The target was the ferrous iron transporter FeoA-like domain-containing protein from Sphingobacteriaceae, possibly just one domain of it: MTMRAISQNKSISHLKKGEVATITGYVSNEVPLKVYEMGLLPGVVFTVKQQLPFNGPICIGIEGNPNFVALRKTEADLILIESLS

The starting binder was an antibody Fv: VH: QVQLQQSGPRLVRPSQTLSLTCAISGDSVSSSLYGWSWIRQSPSRGLEWLGRTYYKDGWKNDYAVSVKSRITVNPDTSRNQFTLQLNSVTPEDTALYYCARTSPPSPDSFGSPLTYWGQGTLVTVSS VL: QSALTQPASVSGSPGQSITISCTGTSSDIVLLDLVNWYQQHPDKAPKVLLYEVSKRPSGVSSRFSGSKSGNTASLTISGLQAEDQADYHCSSLTIELTTVFGGGTKLTVL

Computed backbone of the complex, before any changes:
Amino acid sequence: MTMRAISQNKSISHLKKGEVATITGYVSNEVPLKVYEMGLLPGVVFTVKQQLPFNGPICIGIEGNPNFVALRKTEADLILIESLS
Amino acid sequence: QVQLQQSGPRLVRPSQTLSLTCAISGDSVSSSLYGWSWIRQSPSRGLEWLGRTYYKDGWKNDYAVSVKSRITVNPDTSRNQFTLQLNSVTPEDTALYYCARTSPPSPDSFGSPLTYWGQGTLVTVSS
Amino acid sequence: QSALTQPASVSGSPGQSITISCTGTSSDIVLLDLVNWYQQHPDKAPKVLLYEVSKRPSGVSSRFSGSKSGNTASLTISGLQAEDQADYHCSSLTIELTTVFGGGTKLTVL
């Protein structure tokens, strides 16, 4: 058996436009309040809708929510994910 | 200090192509940190962003929906400038045209404000 | 019709505070967290006043402040001065990577 190679520390910032993922956790226990207020909790499914130019925000659509969320790269780096697509 | 200097004709006939040039000093058009935009202003429509060019893994363009079928914005790295071409103009394209540079984002920035502007070029489209 | 709506005009007296609104008409295509404000005096190019709703570039007076609530961003000018008489424009980025401007607001200082 290969050693637990399934554990990858991918964050939202690793995703490209159109990719679907679920939130698995956070890089640390000190996550900006914005993340919690927007409902970006483990188990939530989302799609990357756009990467804004000039290292701008990553815009995501949360499944079941009509509103888009814009995340700074520094915020996206903190949110761990598992790709679904 | 960054400066943007515009040039181009002030009168264009309907159905022809409007061509404007924006020369850049104090910076490089090919810098991956910046975007290079054209904006126009008229009394009836106010400020209207037309499009941009920028370098990110090759040259990219974004264009306003209202002009997307008629517009081209091109960099010219050898002359350190960028150009606007707007095809098939009508009197509704009469406006004051500006070029501008988008500021780079920072790690904590969403923004893409247009921080440096050219002097403006009034273009009249008339028979 | 602009994707961002501003009042056509606002007026105030020296020393007062005034607020100019910028309202998104479709919140699913305009990113209000990215609202910029520009000041434009007659015969001059616009100048950045605020970016990212409330951030102030170096050299811009603290009399200018910005906020957002719901689908409306606001520019507030406190301690109104004669030189504040100008046109004010809000702007933002859409999810489709286009930039949109509001219709502009003429501020008159009485």

Binder residues are marked HC (heavy chain) or LC (light chain), and unmarked residues belong to the target. Numbering is sequential along each chain and follows no antibody scheme.

The site had three parts. The target loop bearing Pro53 and Phe54 met HC Arg52, HC Tyr54 and HC Pro105. A mostly nonpolar patch of Gln50, Leu52, Cys59 and Phe68 lay under LC Leu31, LC Leu93, LC Ile95 and LC Leu97. Finally, Arg72 formed a salt bridge with LC Glu52 and had HC Asp108, HC Phe110 and LC Lys55 around it.

However plausible, the structures and binding effects here were all computed, not measured. Each mutant was ranked against the parent sequence, meaning the best design up to that point.

## Mutant 1: LC D28V and LC L97H

With LC D28V and LC L97H, predicted affinity was compromised. LC Asp28 in CDR-L1 had only grazed Phe68, whereas LC Leu97 in CDR-L3 had rested against Gln50 and Leu52. The mutant could not be placed reliably on the target. A polar histidine may have suited Leu52 less well than leucine did, but either replacement could have been responsible.

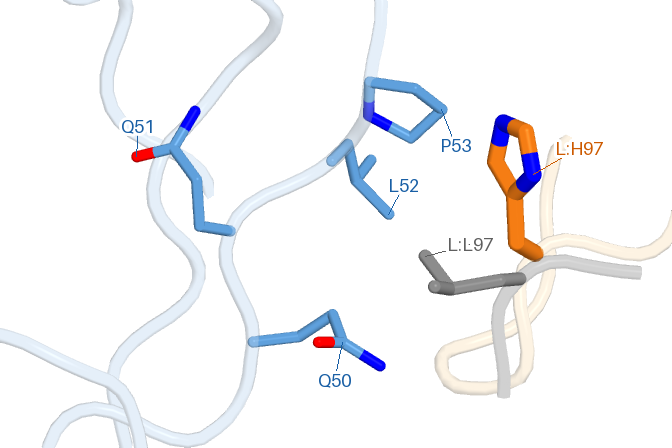
LC L97H beside Gln50, Gln51, Leu52 and Pro53, with the old side chain gray, the new one orange and target residues blue. The close-ups each come from a single predicted structure, whose polar contacts are dashed; some don't hold up in repeat predictions, and the text doesn't count them.

## Mutant 2: HC P105M

Given HC P105M, binding was expected to diminish. This CDR-H3 proline had lain against Phe54, and the methionine version yielded no dependable complex. Proline offers a compact surface to an aromatic ring and also restrains the backbone, so a long, flexible side chain may have cost both fit and loop shape.

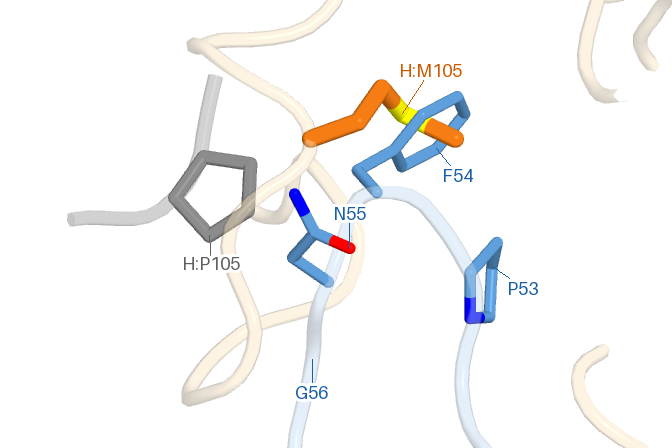
HC P105M overlaid on the parent's pose, with Pro53, Phe54, Asn55 and Gly56.

## Mutant 3: HC D108Q

Following HC D108Q, the Fv was predicted to bind less tightly. HC Asp108 in CDR-H3 had hydrogen-bonded to Arg72 through its backbone, while the mutant's binding geometry was uncertain. Glutamine has the same backbone atoms, so the loss of negative charge near the arginine was a plausible cause.

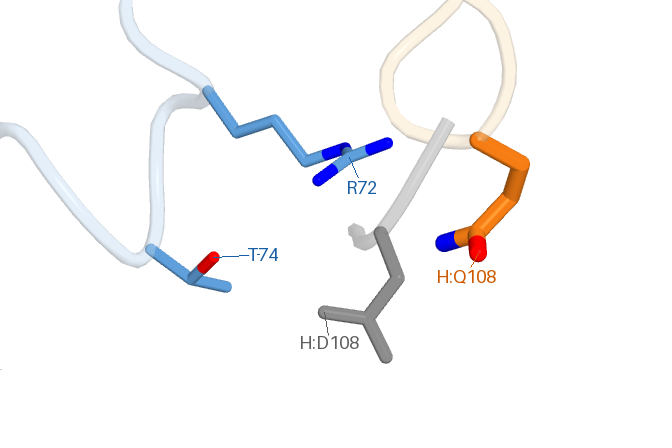
HC D108Q with target Arg72 and Thr74.

## Mutant 4: HC D108I

HC D108I was a predicted regression from the parent sequence. The modelled complex was too uncertain to show whether the backbone bond to Arg72 survived. Both a polar and a hydrophobic neutral residue had now ranked below aspartate, suggesting that this position preferred an acid. The starting design remained the parent sequence.

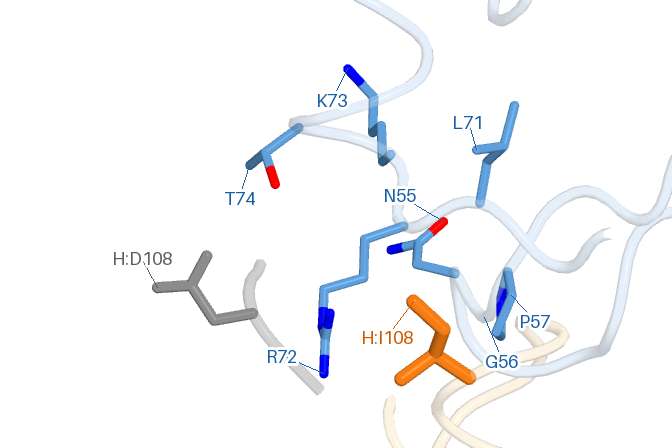
HC D108I overlaid on the parent's pose, with Asn55 to Pro57 and Leu71 to Thr74.

## Mutant 5: LC L93E

Predicted affinity for LC L93E was greatly improved. The CDR-L3 leucine had sat against Leu52, and glutamate did the same, with no new salt bridge or hydrogen bond to the target. Its methylenes can supply nonpolar contact while its carboxylate stays solvated, but the contacts did not explain so large a gain. This mutant became the parent sequence.

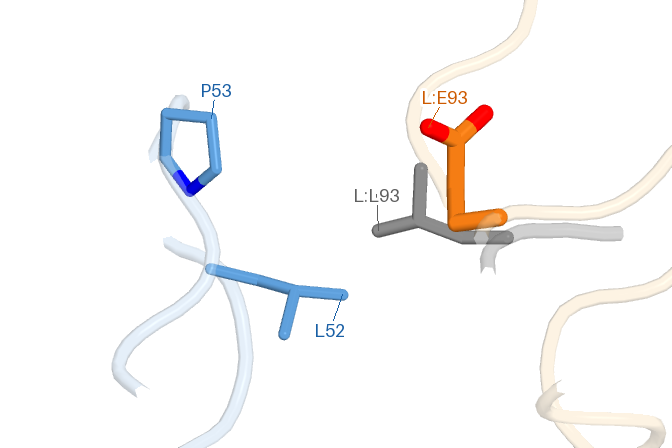
LC L93E with target Leu52 and Pro53.

## Mutant 6: LC L97P

With LC L97P, expected binding was essentially unaltered. Leucine had covered Gln50 and Leu52, whereas proline met Pro53, and LC Glu93 lost its contact with Leu52. The new packing may have offset the old, making this a sideways move. The replacement was not kept.

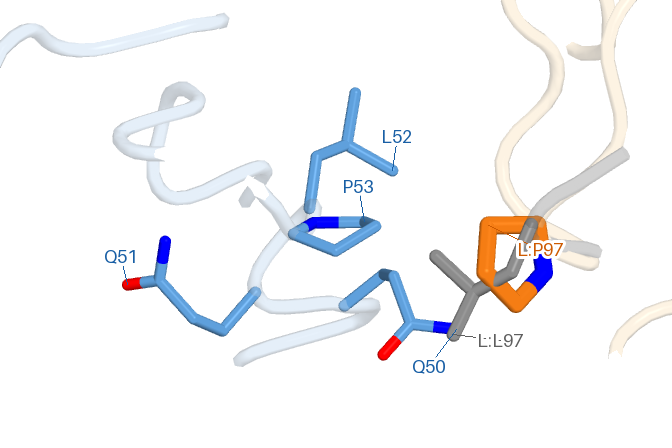
LC L97P beside the target stretch from Gln50 to Pro53.

## Mutant 7: HC P107I and LC L31H

After HC P107I and LC L31H, the Fv was predicted to bind far less tightly. HC Pro107 in CDR-H3 had made a backbone hydrogen bond to Asn55, and LC Leu31 in CDR-L1 had nestled against Leu52 and Cys59. No trustworthy arrangement emerged for the mutant. Loosening the HC loop, putting a polar ring on a hydrophobic patch, or both could have done the damage.

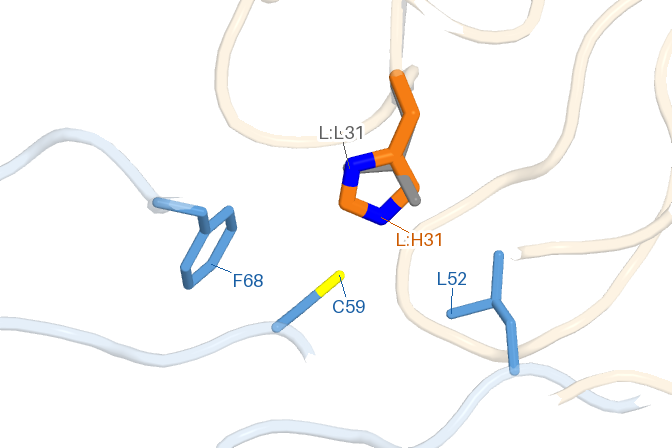
LC L31H overlaid on the parent's pose, with Leu52, Cys59 and Phe68.

## Mutant 8: HC S109Y and LC I95Y

HC S109Y with LC I95Y was a computed step down from the parent sequence. HC Ser109 in CDR-H3 had brushed Asn55 and Arg72, and tyrosine there only skimmed Asn55. In CDR-L3, LC Tyr95 retained isoleucine's backbone bond to Gln50 and its contact with Phe68, but stopped packing against Gln50. The bulkier rings gained no new partners, though neither could be blamed alone.

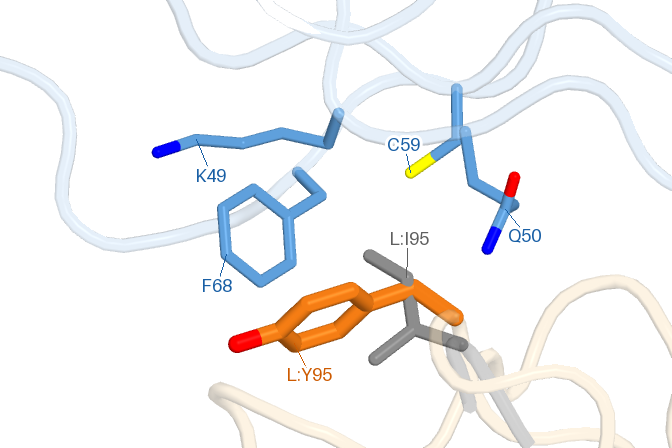
LC I95Y with target Lys49, Gln50, Cys59 and Phe68.

## Mutant 9: LC I95V

For LC I95V, modelled affinity was about the same. Valine also preserved the backbone bond to Gln50 and the Phe68 contact while giving up the packing against Gln50. That packing therefore looked dispensable, and its loss alone probably did not explain the double tyrosine result. The parent sequence kept isoleucine.

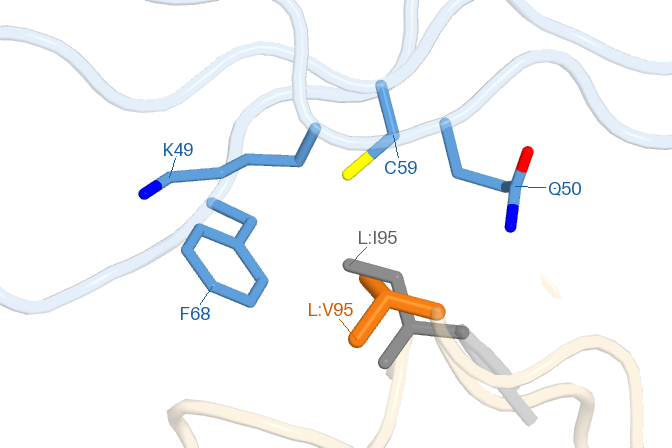
LC I95V with target Lys49, Gln50, Cys59 and Phe68.

## Mutant 10: HC Y34L and LC K55Q

Given HC Y34L and LC K55Q, binding was expected to improve. HC position 34 in CDR-H1 stayed at the fringe of Phe54, while HC Ser112 gained packing against that ring. In CDR-L2, LC Lys55 had held a positive charge near Arg72, and glutamine made no persistent target contact. Relief of repulsion was an appealing explanation, but so was a better fit around Phe54. Both replacements were carried forward.

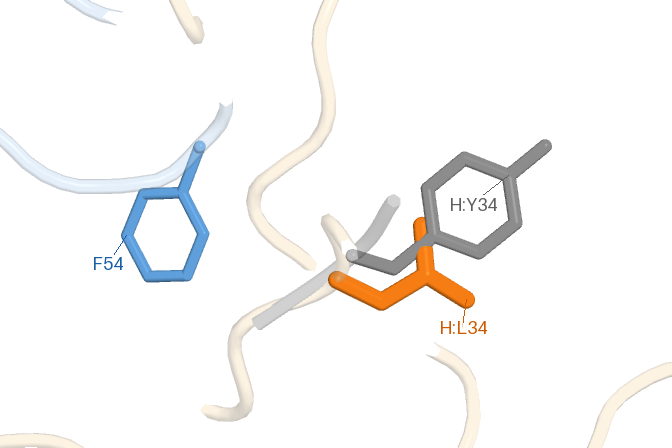
HC Y34L with target Phe54.

## Mutant 11: HC K56G

Following HC K56G, the Fv was predicted to bind about as tightly as the parent sequence. This CDR-H2 lysine had only just reached Gln51, and glycine had no stable target partner. HC Pro104 also lost its contact with Phe54, at no evident cost. The lysine seemed to contribute little, but it stayed.

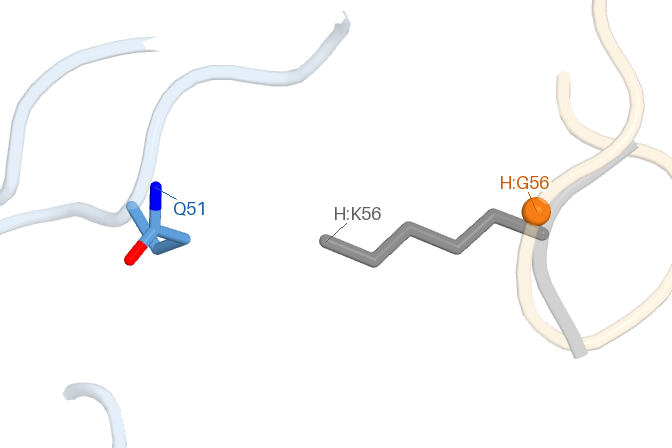
HC K56G with target Gln51.

## Mutant 12: HC D108E

HC D108E brought no real predicted change from the parent sequence. The backbone bond to Arg72 gave way to a glancing contact, while HC Ser112 gained a hydrogen bond to the backbone of Phe54. Tolerance of glutamate fitted a preference for negative charge, although the new bond may have compensated, and glutamine and isoleucine had been tried in an earlier parent. Aspartate was retained.

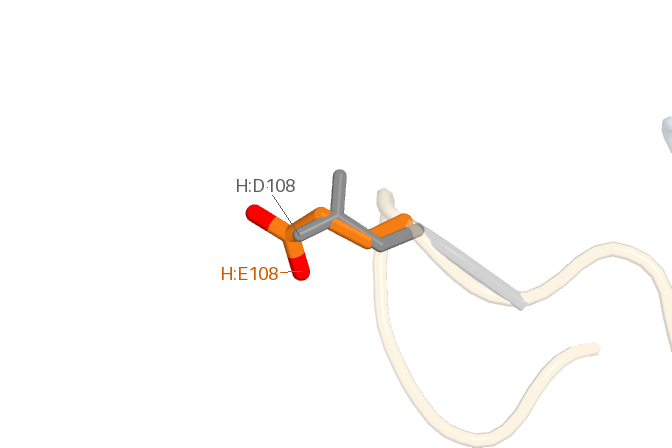
HC D108E, with no target residue near enough to be drawn.

## Mutant 13: HC L34Y and HC P104M

With HC L34Y and HC P104M, predicted affinity was severely compromised. The restored tyrosine had no lasting target contact. Methionine in CDR-H3 still met Phe54 as proline had, but the Fv shifted, and HC Arg52, HC Thr102 and HC Ser112 all lost their packing against that ring.

New contacts of HC Lys56 with Phe54, HC Pro105 with Leu52 and HC Pro107 with Asn55 did not make up for it. Together, the replacements appeared to have disrupted the pocket around Phe54.

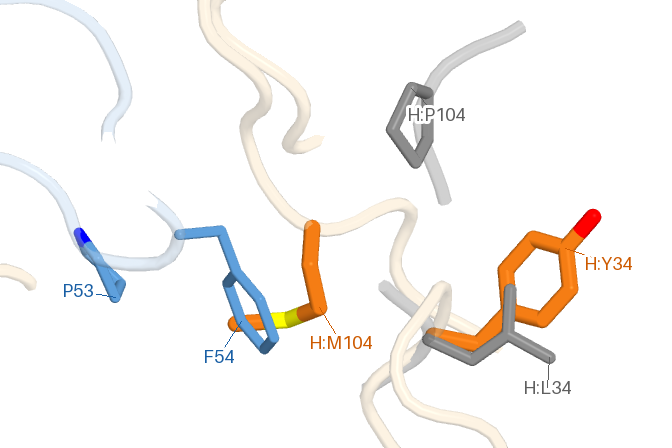
HC P104M and HC L34Y near Pro53 and Phe54, with the old binder overlaid on the new pose.

## Mutant 14: LC E93H and LC L97I

Given LC E93H and LC L97I, expected binding was sharply diminished. Histidine scarcely reached Leu52, where glutamate had made proper contact. Isoleucine kept leucine's contacts with Gln50 and Leu52 and added Pro53, while HC Phe110 picked up Ala70 and Leu71. Extra contacts were evidently no guarantee of a better design. The earlier sensitivity of LC position 93 made losing glutamate the likelier cause, though this pair did not isolate it.

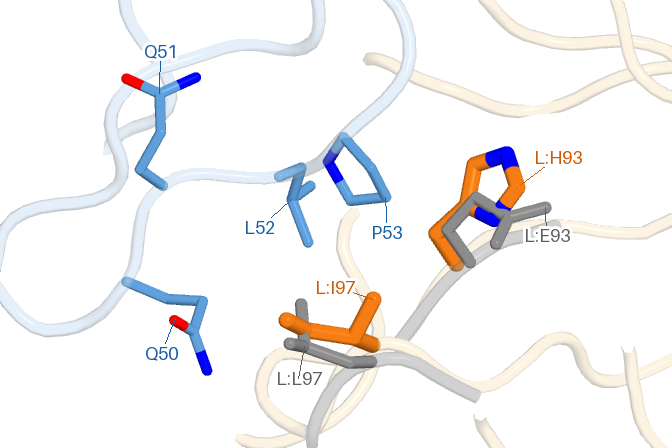
LC L97I and LC E93H beside Gln50, Gln51, Leu52 and Pro53.

## Mutant 15: HC L34S

After HC L34S, the Fv was predicted to hold the target about as tightly as before. Serine, like leucine, made only marginal contact with Phe54, and LC Ile95 lost its packing against Gln50. HC position 34 apparently did not need a hydrophobic side chain. The parent sequence was unchanged.

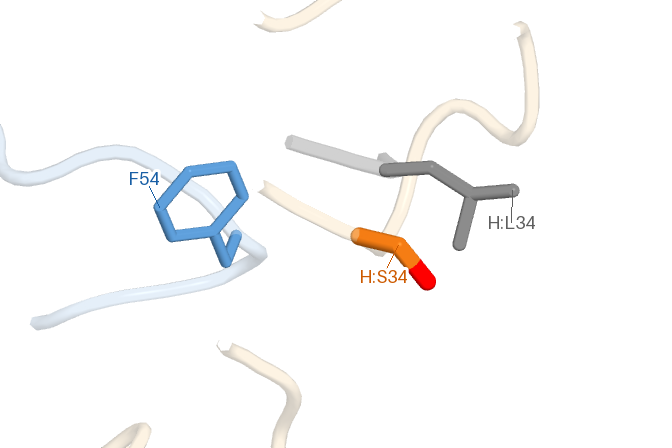
HC L34S with target Phe54.

## Mutant 16: HC S109Y and HC F110P

HC S109Y with HC F110P was a large predicted regression. In this parent's CDR-H3, HC Ser109 had made a backbone hydrogen bond to Asn55, and HC Phe110 had lain across Gly56, Pro57 and Arg72. The mutant sat differently, with tyrosine against Gln50 and proline just reaching Phe68, while HC Pro104 and HC Ser112 came away from Phe54. Proline's backbone restriction, tyrosine's bulk or both may have reshaped the loop.

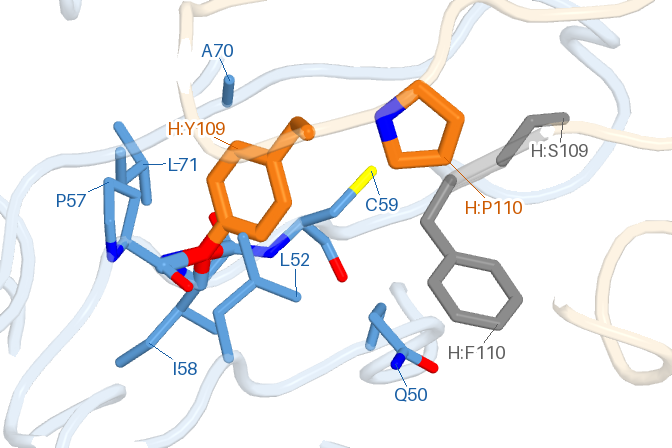
HC S109Y and HC F110P near Gln50, Leu52, Pro57, Cys59 and Ala70, with the old binder overlaid on the new pose.

## Mutant 17: HC F110Y

Computed affinity for HC F110Y was essentially unaltered. Tyrosine kept the contacts with Pro57 and Arg72, lost Gly56, and added Ala70 and Leu71. Its hydroxyl showed no hydrogen bond to the target, so one aromatic ring seemed about as useful as the other. The replacement was not adopted.

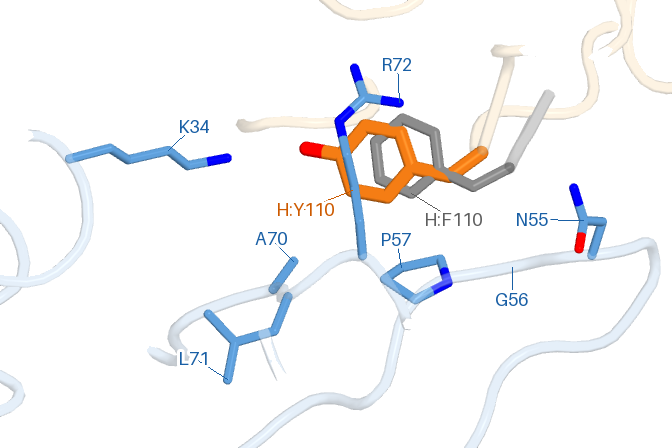
HC F110Y with target Lys34, Asn55 to Pro57 and Ala70 to Arg72.

## Mutant 18: HC L34V and HC F110E

Given HC L34V and HC F110E, improved binding was expected. Valine remained peripheral to Phe54, as leucine had been. Glutamate gave up the ring's contacts with Gly56 and Pro57 but still lay along Arg72, now forming a salt bridge with it and a hydrogen bond to the backbone of Lys73. Matching this basic patch with an acid was the likelier source of the gain, although neither replacement was tried alone. Both were kept.

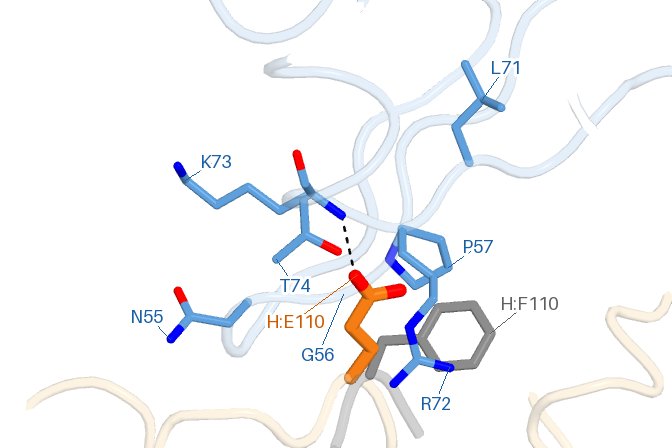
HC F110E with target Asn55 to Pro57 and Leu71 to Thr74.

## What the predictions favored

The best design differed from the start by HC Y34V, HC F110E, LC K55Q and LC L93E. It ranked far above the start, and its interface was modelled with confidence.

Its sequence was: VH: QVQLQQSGPRLVRPSQTLSLTCAISGDSVSSSLVGWSWIRQSPSRGLEWLGRTYYKDGWKNDYAVSVKSRITVNPDTSRNQFTLQLNSVTPEDTALYYCARTSPPSPDSEGSPLTYWGQGTLVTVSS VL: QSALTQPASVSGSPGQSITISCTGTSSDIVLLDLVNWYQQHPDKAPKVLLYEVSQRPSGVSSRFSGSKSGNTASLTISGLQAEDQADYHCSSETIELTTVFGGGTKLTVL

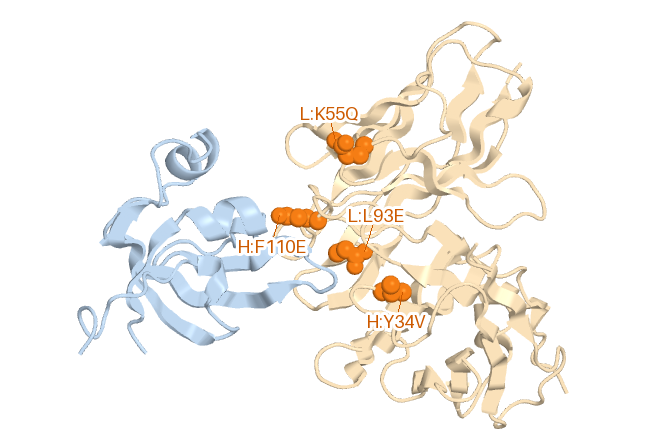
The whole final complex, with the target pale blue, the binder pale orange and side chains that differ from the start as orange spheres.

Around Phe54, the predictions favored a close-fitting pocket built from HC Leu33, HC Arg52, HC Tyr54, HC Thr102, HC Pro104 and HC Ser112. At its edge, the better designs had something smaller than tyrosine at HC position 34.

On the target's strands, they favored aliphatic side chains: LC Leu31, LC Ile95 and LC Leu97 over the Leu52, Cys59 and Phe68 patch, with LC Leu34 against Pro57. Valine served equally at LC position 95, preserving the backbone bond to Gln50. The exception was LC position 93, where glutamate was strongly preferred to leucine for reasons the contacts did not reveal.

Near Arg72, they favored acids, namely LC Glu52, HC Glu110 and either aspartate or glutamate at HC position 108, alongside a neutral LC position 55.

They argued against neutralizing HC Asp108 or replacing the CDR-H3 prolines. Histidines facing the Leu52 patch, tyrosines at HC position 109 or LC position 95, and proline at HC position 110 also appeared only in poorer mutants. Of these warnings, only those for HC Asp108 and HC Pro105 rested on single replacements.